This site, on a HIRAN domain-containing protein from Finegoldia, mixes oily side chains with acidic and basic ones across strands, loops and a short stretch of helix. An antibody Fv must cover the nonpolar parts while satisfying any polar groups it shields from water.

Target sequence: MADLTKKDDESLKNILIRNNRIENIPKSQGDIYLCECTLAHTTKIEKIEEVEASLKMGDKMIFYRELEDSSDHFAIRVETVNKIKLGYIPRQNNIVIARLMDAGKMIYGELSAKKLRGRWMRMNVKIFLHEI

Starting Fv: VH: QVQLQESGPGLVKPSETLSLTCSISGVPIFLFLFSWIRQSPGKGLEWIGYIISSGSTNYNPSLKSRLTISVDTSKNQFSLKITSVTAADTAVYYCASGRLGYFLGMFYWGQGTPVTVSS VL: EIVLTQSPATLSVSPGGRASLSCRASQSVGNYLSWYQQKPGQAPRLVIYGASNRYTDISPRFSGSRSGTDFNLTISRMQSGDFAVYFCQQGKNNLVTFGQGTKLEIK

Predicted complex (target, then binder):
């Protein structure tokens, strides 16, 4: 497992470095910035106006693997720390993130943008790897 | 370095409440779930329940009516209470921790604390 | 409720030998099955997670595999420290259950 997931990890990091100007990659103690994505499936947030008002930039986002999704083996549900479901990591970003999670890596997100658009919310999340 | 340590009385009388605390160090607790697991003498492991830093819990359905698990994030502690105990609650009690979002296993364990329910 | 059935209850193996321990789930748990080793007087220790991933510092002599709802733990070239009780565990739907254990002892 570790050797297979190392290849995927390095591939993701290389893509992010080439595409995202290395001097602009955010840093925190012990954490590695991986990528930024727009959450998918944000049309089902209950009480969306209240949820939008409660969200602050930099809020931590917790990722959950979903085993029961037969259409996407790499599905990752995104919640606030208070278990408010916000949406999913989009399919184009989720394979490497899911494999890192399955290999026991600590992956989390930080809210980096939000905009309420009627009955859906555009949200960007920066994704980090926390190394112990 | 994640460390978990159980504490509490080792002897509890029948019909009273068993109460244990687990102290946590070495982690940002928002990334973890925290479980209580017990093992009766010469028997297997029984999961009791878990809690996350928000206070949200999941309990073993067979014990749920008698359980309370709580967390105090300011003290980095979580606790277990089981009411109306009987001899069947005699066991070694462990606190353990797994990573949030991922129910693969308990990566960190306390050393365990024996609790006897006896008159 | 998902029941994990381990077999055999006891397995005797000579030092240097090979052990294969079985865990069968009563319904699908995907790859979310873990194996623990427990020596007398100690807490359980994680050995395998995600059906086949070795935990940190676990010898490559340990390997896990899955075929549907059947899971196996294989230990090659048995050493004295490998004789212990082994438990499997799943956590589907936020509910955790353990198998009843397999005792691995010296033949």
């Amino acid at each position: 497992m570790a050797d297979l997931t190392k290849k995927d990890d390095e591939s993701l990091k290389n893509i992010l470095i080439r595409n995202n100007r290395i001097e602009n990659i955010p840093k925190s103690q012990g954490d590695i910035y991986l990528c930024e994505c727009t959450l998918a499936h944000t049309t089902k947030i209950e009480k969306i106006e209240e949820v939008e008002a409660s969200l602050k930039m930099g809020d931590k986002m917790i990722f959950y693997r979903e085993l029961e999704d037969s259409s996407d083996h790499f599905a990752i549900r995104v919640e606030t720390v208070n278990k408010i479901k916000l949406g999913y990591i989009p399919r184009q970003n989720n394979i490497v993130i899911a494999r890192l999670m399955d290999a026991g890596k600590m992956i989390y997100g930080e809210l980096s943008a939000k905009k309420l658009r009627g009955r859906w919310m555009r949200m960007n999340v920066k994704i980090f790897l926390h190394e112990i | 370095q994640v460390q978990l340590q159980e504490s509490g009385p080792g002897l509890v009388k029948p019909s009273e409440t068993l109460s244990l605390t687990c102290s946590i160090s070495g982690v940002p607790i928002f990334l973890f779930l925290f479980s209580w697991i017990r093992q009766s003498p010469g028997k297997g492991l029984e999961w009791i329940g878990y809690i996350i830093s928000s206070g949200s819990t999941n309990y073993n359905p067979s014990l749920k009516s008698r359980l309370t698990i709580s967390v105090d994030t300011s003290k980095n502690q979580f606790s277990l209470k089981i009411t109306s105990v009987t001899a069947a609650d005699t066991a070694v009690y462990y606190c353990a921790s797994g990573r949030l979002g991922y129910f693969l296993g308990m990566f960190y364990w306390g050393q365990g604390t024996p609790v006897t329910v006896s008159s | 409720e998902i029941v994990l059935t381990q077999s055999p209850a006891t397995l005797s193996v000579s030092p240097g030998g090979r052990a294969s321990l079985s865990c069968r789930a009563s319904q699908s748990v995907g790859n979310y099955l873990s194996w623990y080793q427990q020596k007398p007087g100690q807490a359980p220790r994680l050995v395998i997670y995600g059906a086949s991933n070795r935990y940190t510092d676990i010898s490559p002599r340990f390997s896990g595999s899955r075929s549907g709802t059947d899971f196996n733990l294989t230990i090659s070239r048995m050493q004295s420290g490998d004789f212990a009780v082994y438990f499997c565990q799943q956590g589907k739907n936020n509910l955790v259950t353990f198998g009843q254990g397999t005792k691995l002892e010296i033949k």

Numbering is sequential along each chain. All structures and outcomes here are computed, and none has been tested experimentally. Each mutant is compared with the baseline, the best design so far.

## Light N94E

How does light N94E look for binding?

Prediction: Unremarkable, with binding about unchanged. The asparagine in CDR-L3 has no stable partner, while glutamate forms a salt bridge with target K83. The cost of drawing both charges out of water may cancel the attraction. The baseline stays.

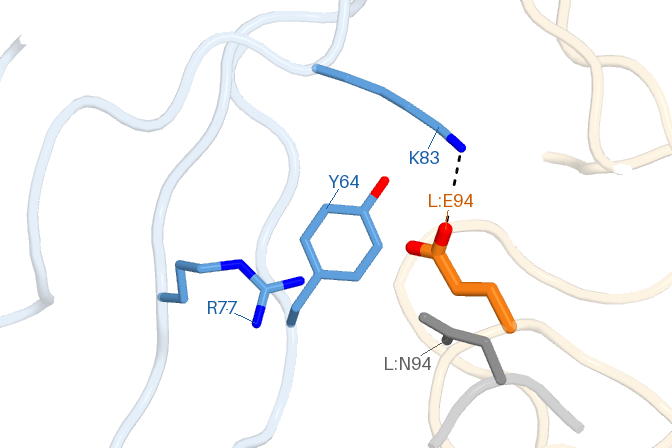
Light N94E with target Y64, R77 and K83, showing the old side chain in gray, the new in orange and target residues in blue. Each close-up shows one of several predicted models, with close polar atoms joined by dashes; some don't hold up in repeat predictions, and the text doesn't count them.

## Heavy R99E

True or false: heavy R99E would cost the Fv some of its binding.

Prediction: True, and the loss is large. This CDR-H3 arginine hydrogen-bonds to the backbone of target G104 and lies against target M106. With glutamate, the Fv cannot be placed reliably, so new contacts are unknown. A carboxylate probably suits neither a methionine nor nearby backbone oxygens.

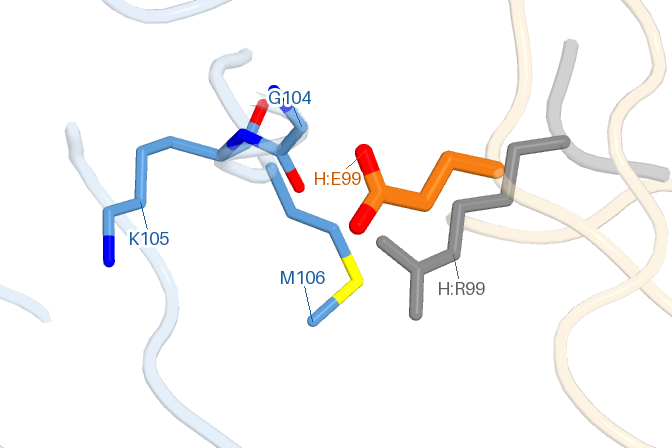
Heavy R99E with target G104, K105 and M106.

## Heavy G101I

Does the heavy G101I mutant bind more tightly than the baseline?

Prediction: No; binding is far weaker. The CDR-H3 glycine skims target F63, Y64, R65 and M101, and the mutant yields no trustworthy arrangement. A branched side chain may lack room here, or the loop may need glycine's flexibility.

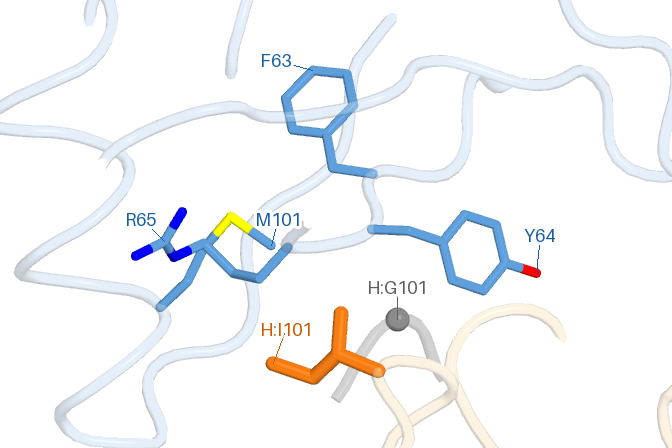
Heavy G101I with target F63, Y64, R65 and M101.

## Heavy L31I

What does heavy L31I do for binding?

Prediction: Binding deteriorates. Leucine in CDR-H1 rests against target Y108 and H130. Isoleucine keeps the tyrosine but trades the histidine for target M106, while heavy R99 gains contact with target M101. The two side chains are isomers, so shape probably accounts for the difference.

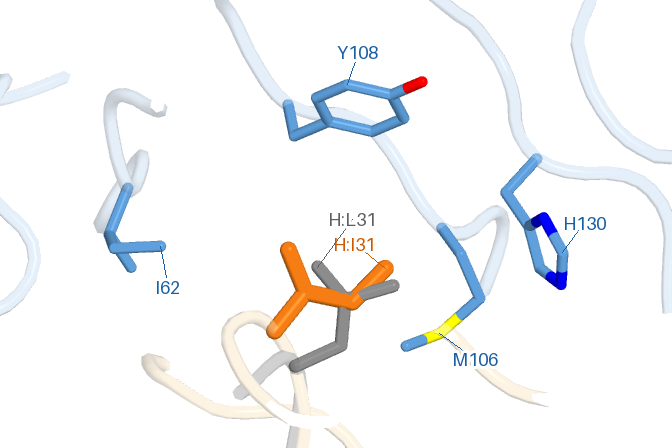
Heavy L31I with target I62, M106, Y108 and H130.

## Heavy P28L

True or false: heavy P28L would weaken binding.

Prediction: False; binding is roughly retained. The CDR-H1 proline only grazes target H130, whereas leucine leans fully against it. The added contact brings no clear benefit, perhaps because proline's rigidity is given up, and the baseline stays.

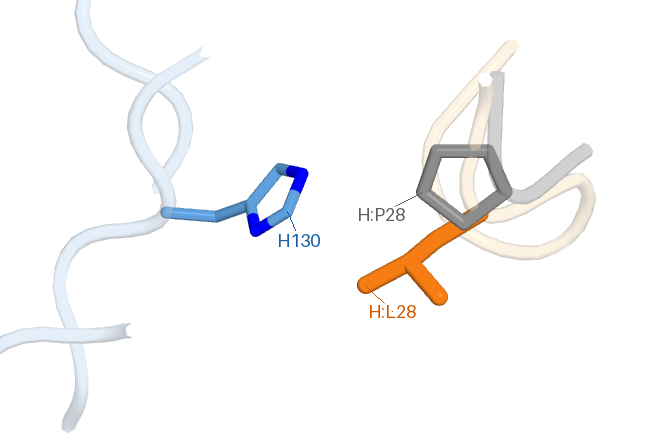
Heavy P28L with target H130.

## Heavy R99L

Does heavy R99L bind the target more tightly than the baseline?

Prediction: Yes, it binds more tightly. Leucine keeps arginine's contact with target M106 but cannot hydrogen-bond to target G104, and heavy L31 loses touch with target H130. Taken with the glutamate result, this suggests that nonpolar cover for the methionine matters more than the hydrogen bond. This mutant becomes the baseline.

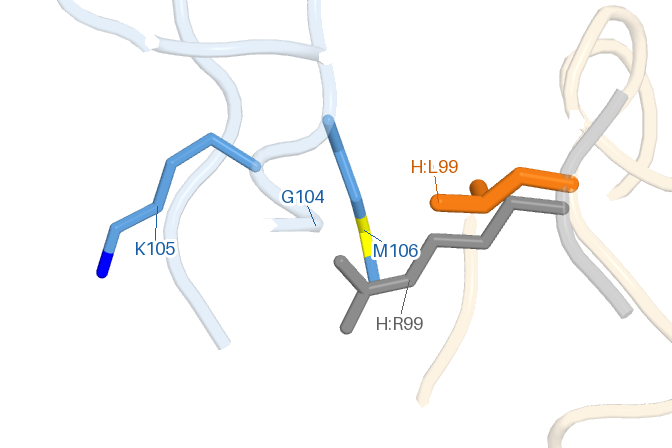
Heavy R99L with target G104, K105 and M106.

## Heavy Y108W

How does heavy Y108W look for binding?

Prediction: Poor; binding declines. The CDR-H3 tyrosine brushes target M106 and I132. Tryptophan brushes only the isoleucine, while heavy L31 picks up the methionine. The larger ring finds no extra grip, though such faint contacts do not fully explain the decline.

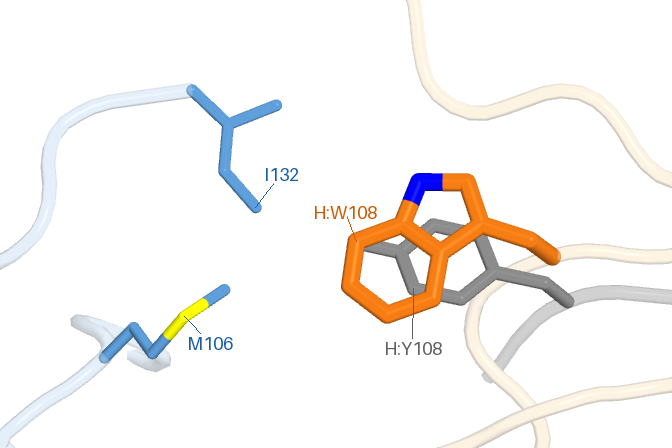
Heavy Y108W with target M106 and I132.

## Light N94E alongside heavy L99

True or false: light N94E would cost the current baseline some binding.

Prediction: False; binding stays about level. Glutamate again turns an unengaged position into a salt bridge with target K83. That pair makes little difference in either background, and the replacement is not kept.

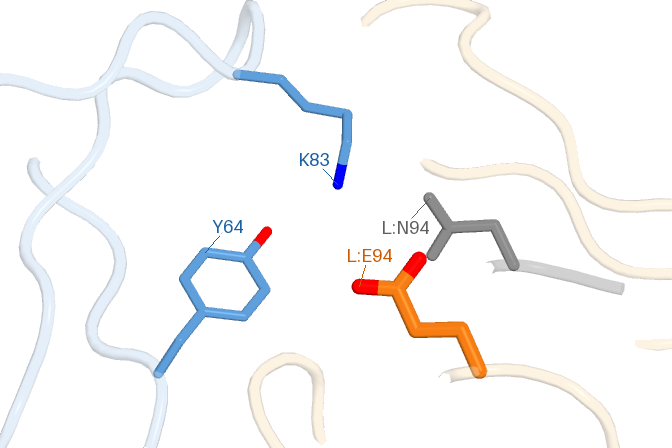
Light N94E with target Y64 and K83.

## Heavy S54Y

Does the heavy S54Y mutant outdo the baseline in binding?

Prediction: No; binding is much weaker. The CDR-H2 serine lightly touches target V81 and N82, and tyrosine settles against the valine. Heavy L31 gains target M106 and H130, and light S28 hydrogen-bonds to target E68. However, heavy F30 loses target I62, and heavy I52 loses target K83. The bulky ring seems to shift the Fv away from more useful contacts.

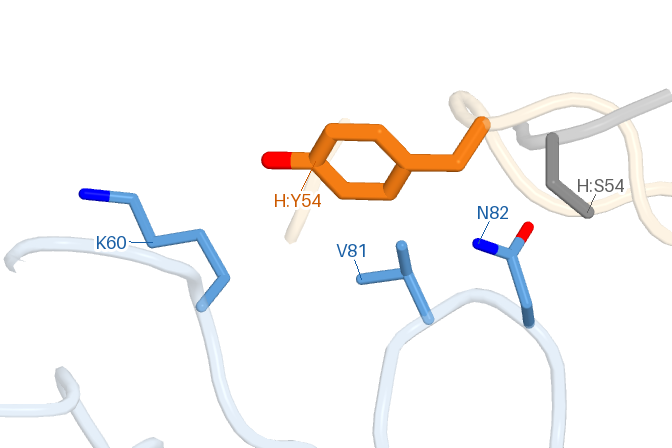
Heavy S54Y with target K60, V81 and N82.

## Heavy Y102P

What is the outlook for binding with heavy Y102P?

Prediction: Very poor; binding drops sharply. In the baseline, this CDR-H3 tyrosine lies against target M101 and hydrogen-bonds to its backbone. With proline, no dependable complex emerges. Proline removes both the aromatic ring and the hydroxyl and constrains the loop, and any of these could matter.

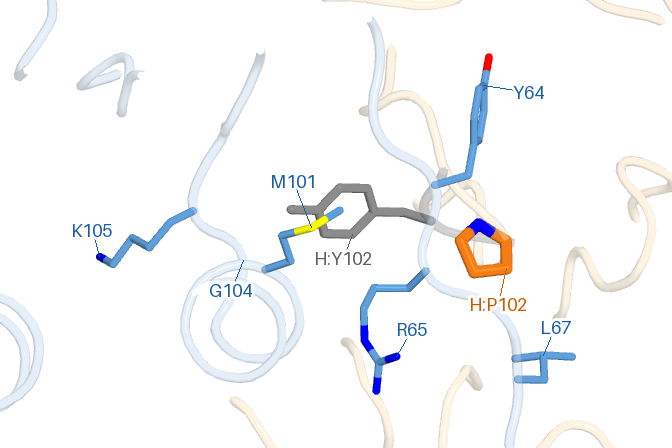
Heavy Y102P with target Y64, R65, L67, M101, G104 and K105.

## Light N31G

True or false: light N31G would sacrifice some binding.

Prediction: False; binding gains greatly. The CDR-L1 asparagine has no lasting target contact, and glycine merely grazes target L67. The larger changes are in CDR-H3: heavy Y102 gains contact with target K105 and a hydrogen bond to the backbone of target I107, while heavy F103 meets target R65. Removing the side chain may let the neighboring loops seat better. This mutant becomes the baseline.

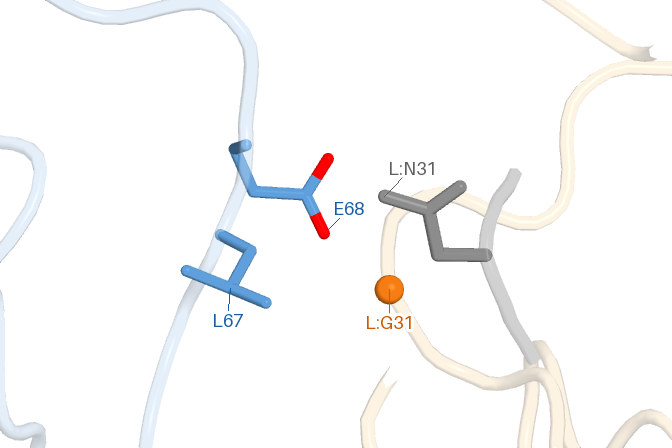
Light N31G with target L67 and E68.

## Light Y49R

Does light Y49R bind more tightly than the baseline?

Prediction: No; binding is far weaker. This framework tyrosine rests on target D102 and hydrogen-bonds to the backbone of target M101, D102 and G104. Arginine bonds to the backbone of target D102 and A103 instead. Heavy L104 and light Y32 gain target L67, but heavy V2 loses target I132, and heavy Y102 loses its contact with target K105 and its bond to target I107. A rigid ring appears more useful here than a positive charge, even beside an aspartate.

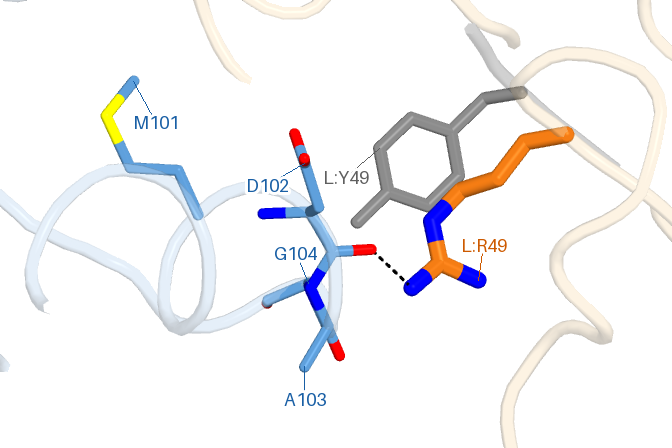
Light Y49R with target M101, D102, A103 and G104.

## Heavy F103I

How does binding fare with heavy F103I?

Prediction: Badly; it deteriorates steeply. The CDR-H3 phenylalanine lies against target R65 and L67, whereas isoleucine holds no consistent contact. Light Y32 gains target L67, but heavy V2 loses target I132, and heavy Y102 loses both its packing and its backbone hydrogen bond with target K105. The flat ring probably offers reach, and a face for the arginine, that isoleucine lacks.

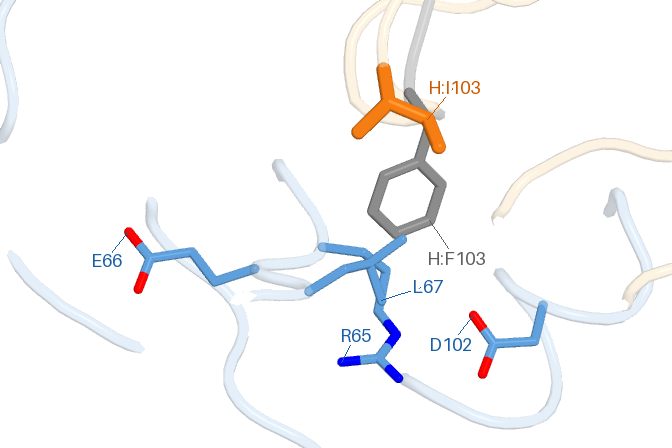
Heavy F103I with target R65, E66, L67 and D102.

## Light N53L

True or false: light N53L would reduce binding.

Prediction: True, some binding is lost. The CDR-L2 asparagine touches and hydrogen-bonds to target D102, while leucine keeps only the touch. Heavy P28 gains target M106, but heavy Y108 loses it, and heavy Y102 loses its contact with target K105 and its bond to target I107. Covering a carboxylate without offering a hydrogen bond is probably costly.

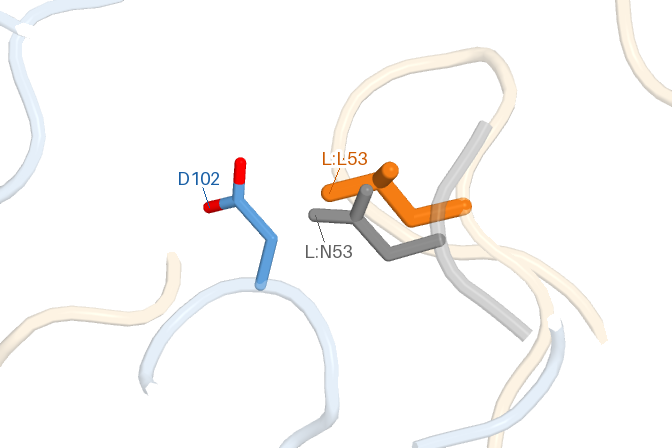
Light N53L with target D102.

## What the predictions favor

The best design carries heavy R99L and light N31G. It is predicted to bind far better than the starting Fv, with a confidently modelled interface.

Final Fv: VH: QVQLQESGPGLVKPSETLSLTCSISGVPIFLFLFSWIRQSPGKGLEWIGYIISSGSTNYNPSLKSRLTISVDTSKNQFSLKITSVTAADTAVYYCASGLLGYFLGMFYWGQGTPVTVSS VL: EIVLTQSPATLSVSPGGRASLSCRASQSVGGYLSWYQQKPGQAPRLVIYGASNRYTDISPRFSGSRSGTDFNLTISRMQSGDFAVYFCQQGKNNLVTFGQGTKLEIK

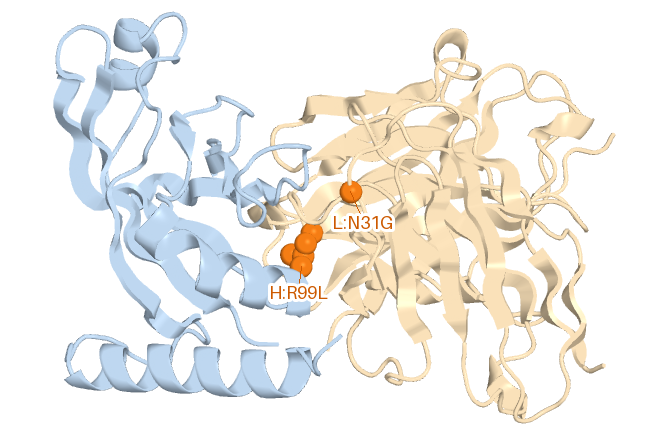
The whole final complex, with the target in pale blue, the Fv in pale orange and side chains that differ from the start as orange spheres.

The predictions favor nonpolar cover for the target's oily surface. Heavy L99, F32 and Y108 surround target M106, heavy F30 and L31 meet target Y108, and heavy L100 covers target I62 and Y64.

They also favor aromatic rings at heavy Y102, heavy F103 and light Y49, with both tyrosines hydrogen-bonding to the target backbone. Target D102 is better served by the polar light N53 than by leucine. Glycine is preferred at light 31 and at heavy 101, whose backbone bonds to that of target R65.

The modelled results argue against charge at heavy 99, proline at heavy 102, isoleucine at heavy 31, and added bulk at heavy 54, 101 or 108. A new contact alone, such as a salt bridge to target K83, does not ensure stronger predicted binding.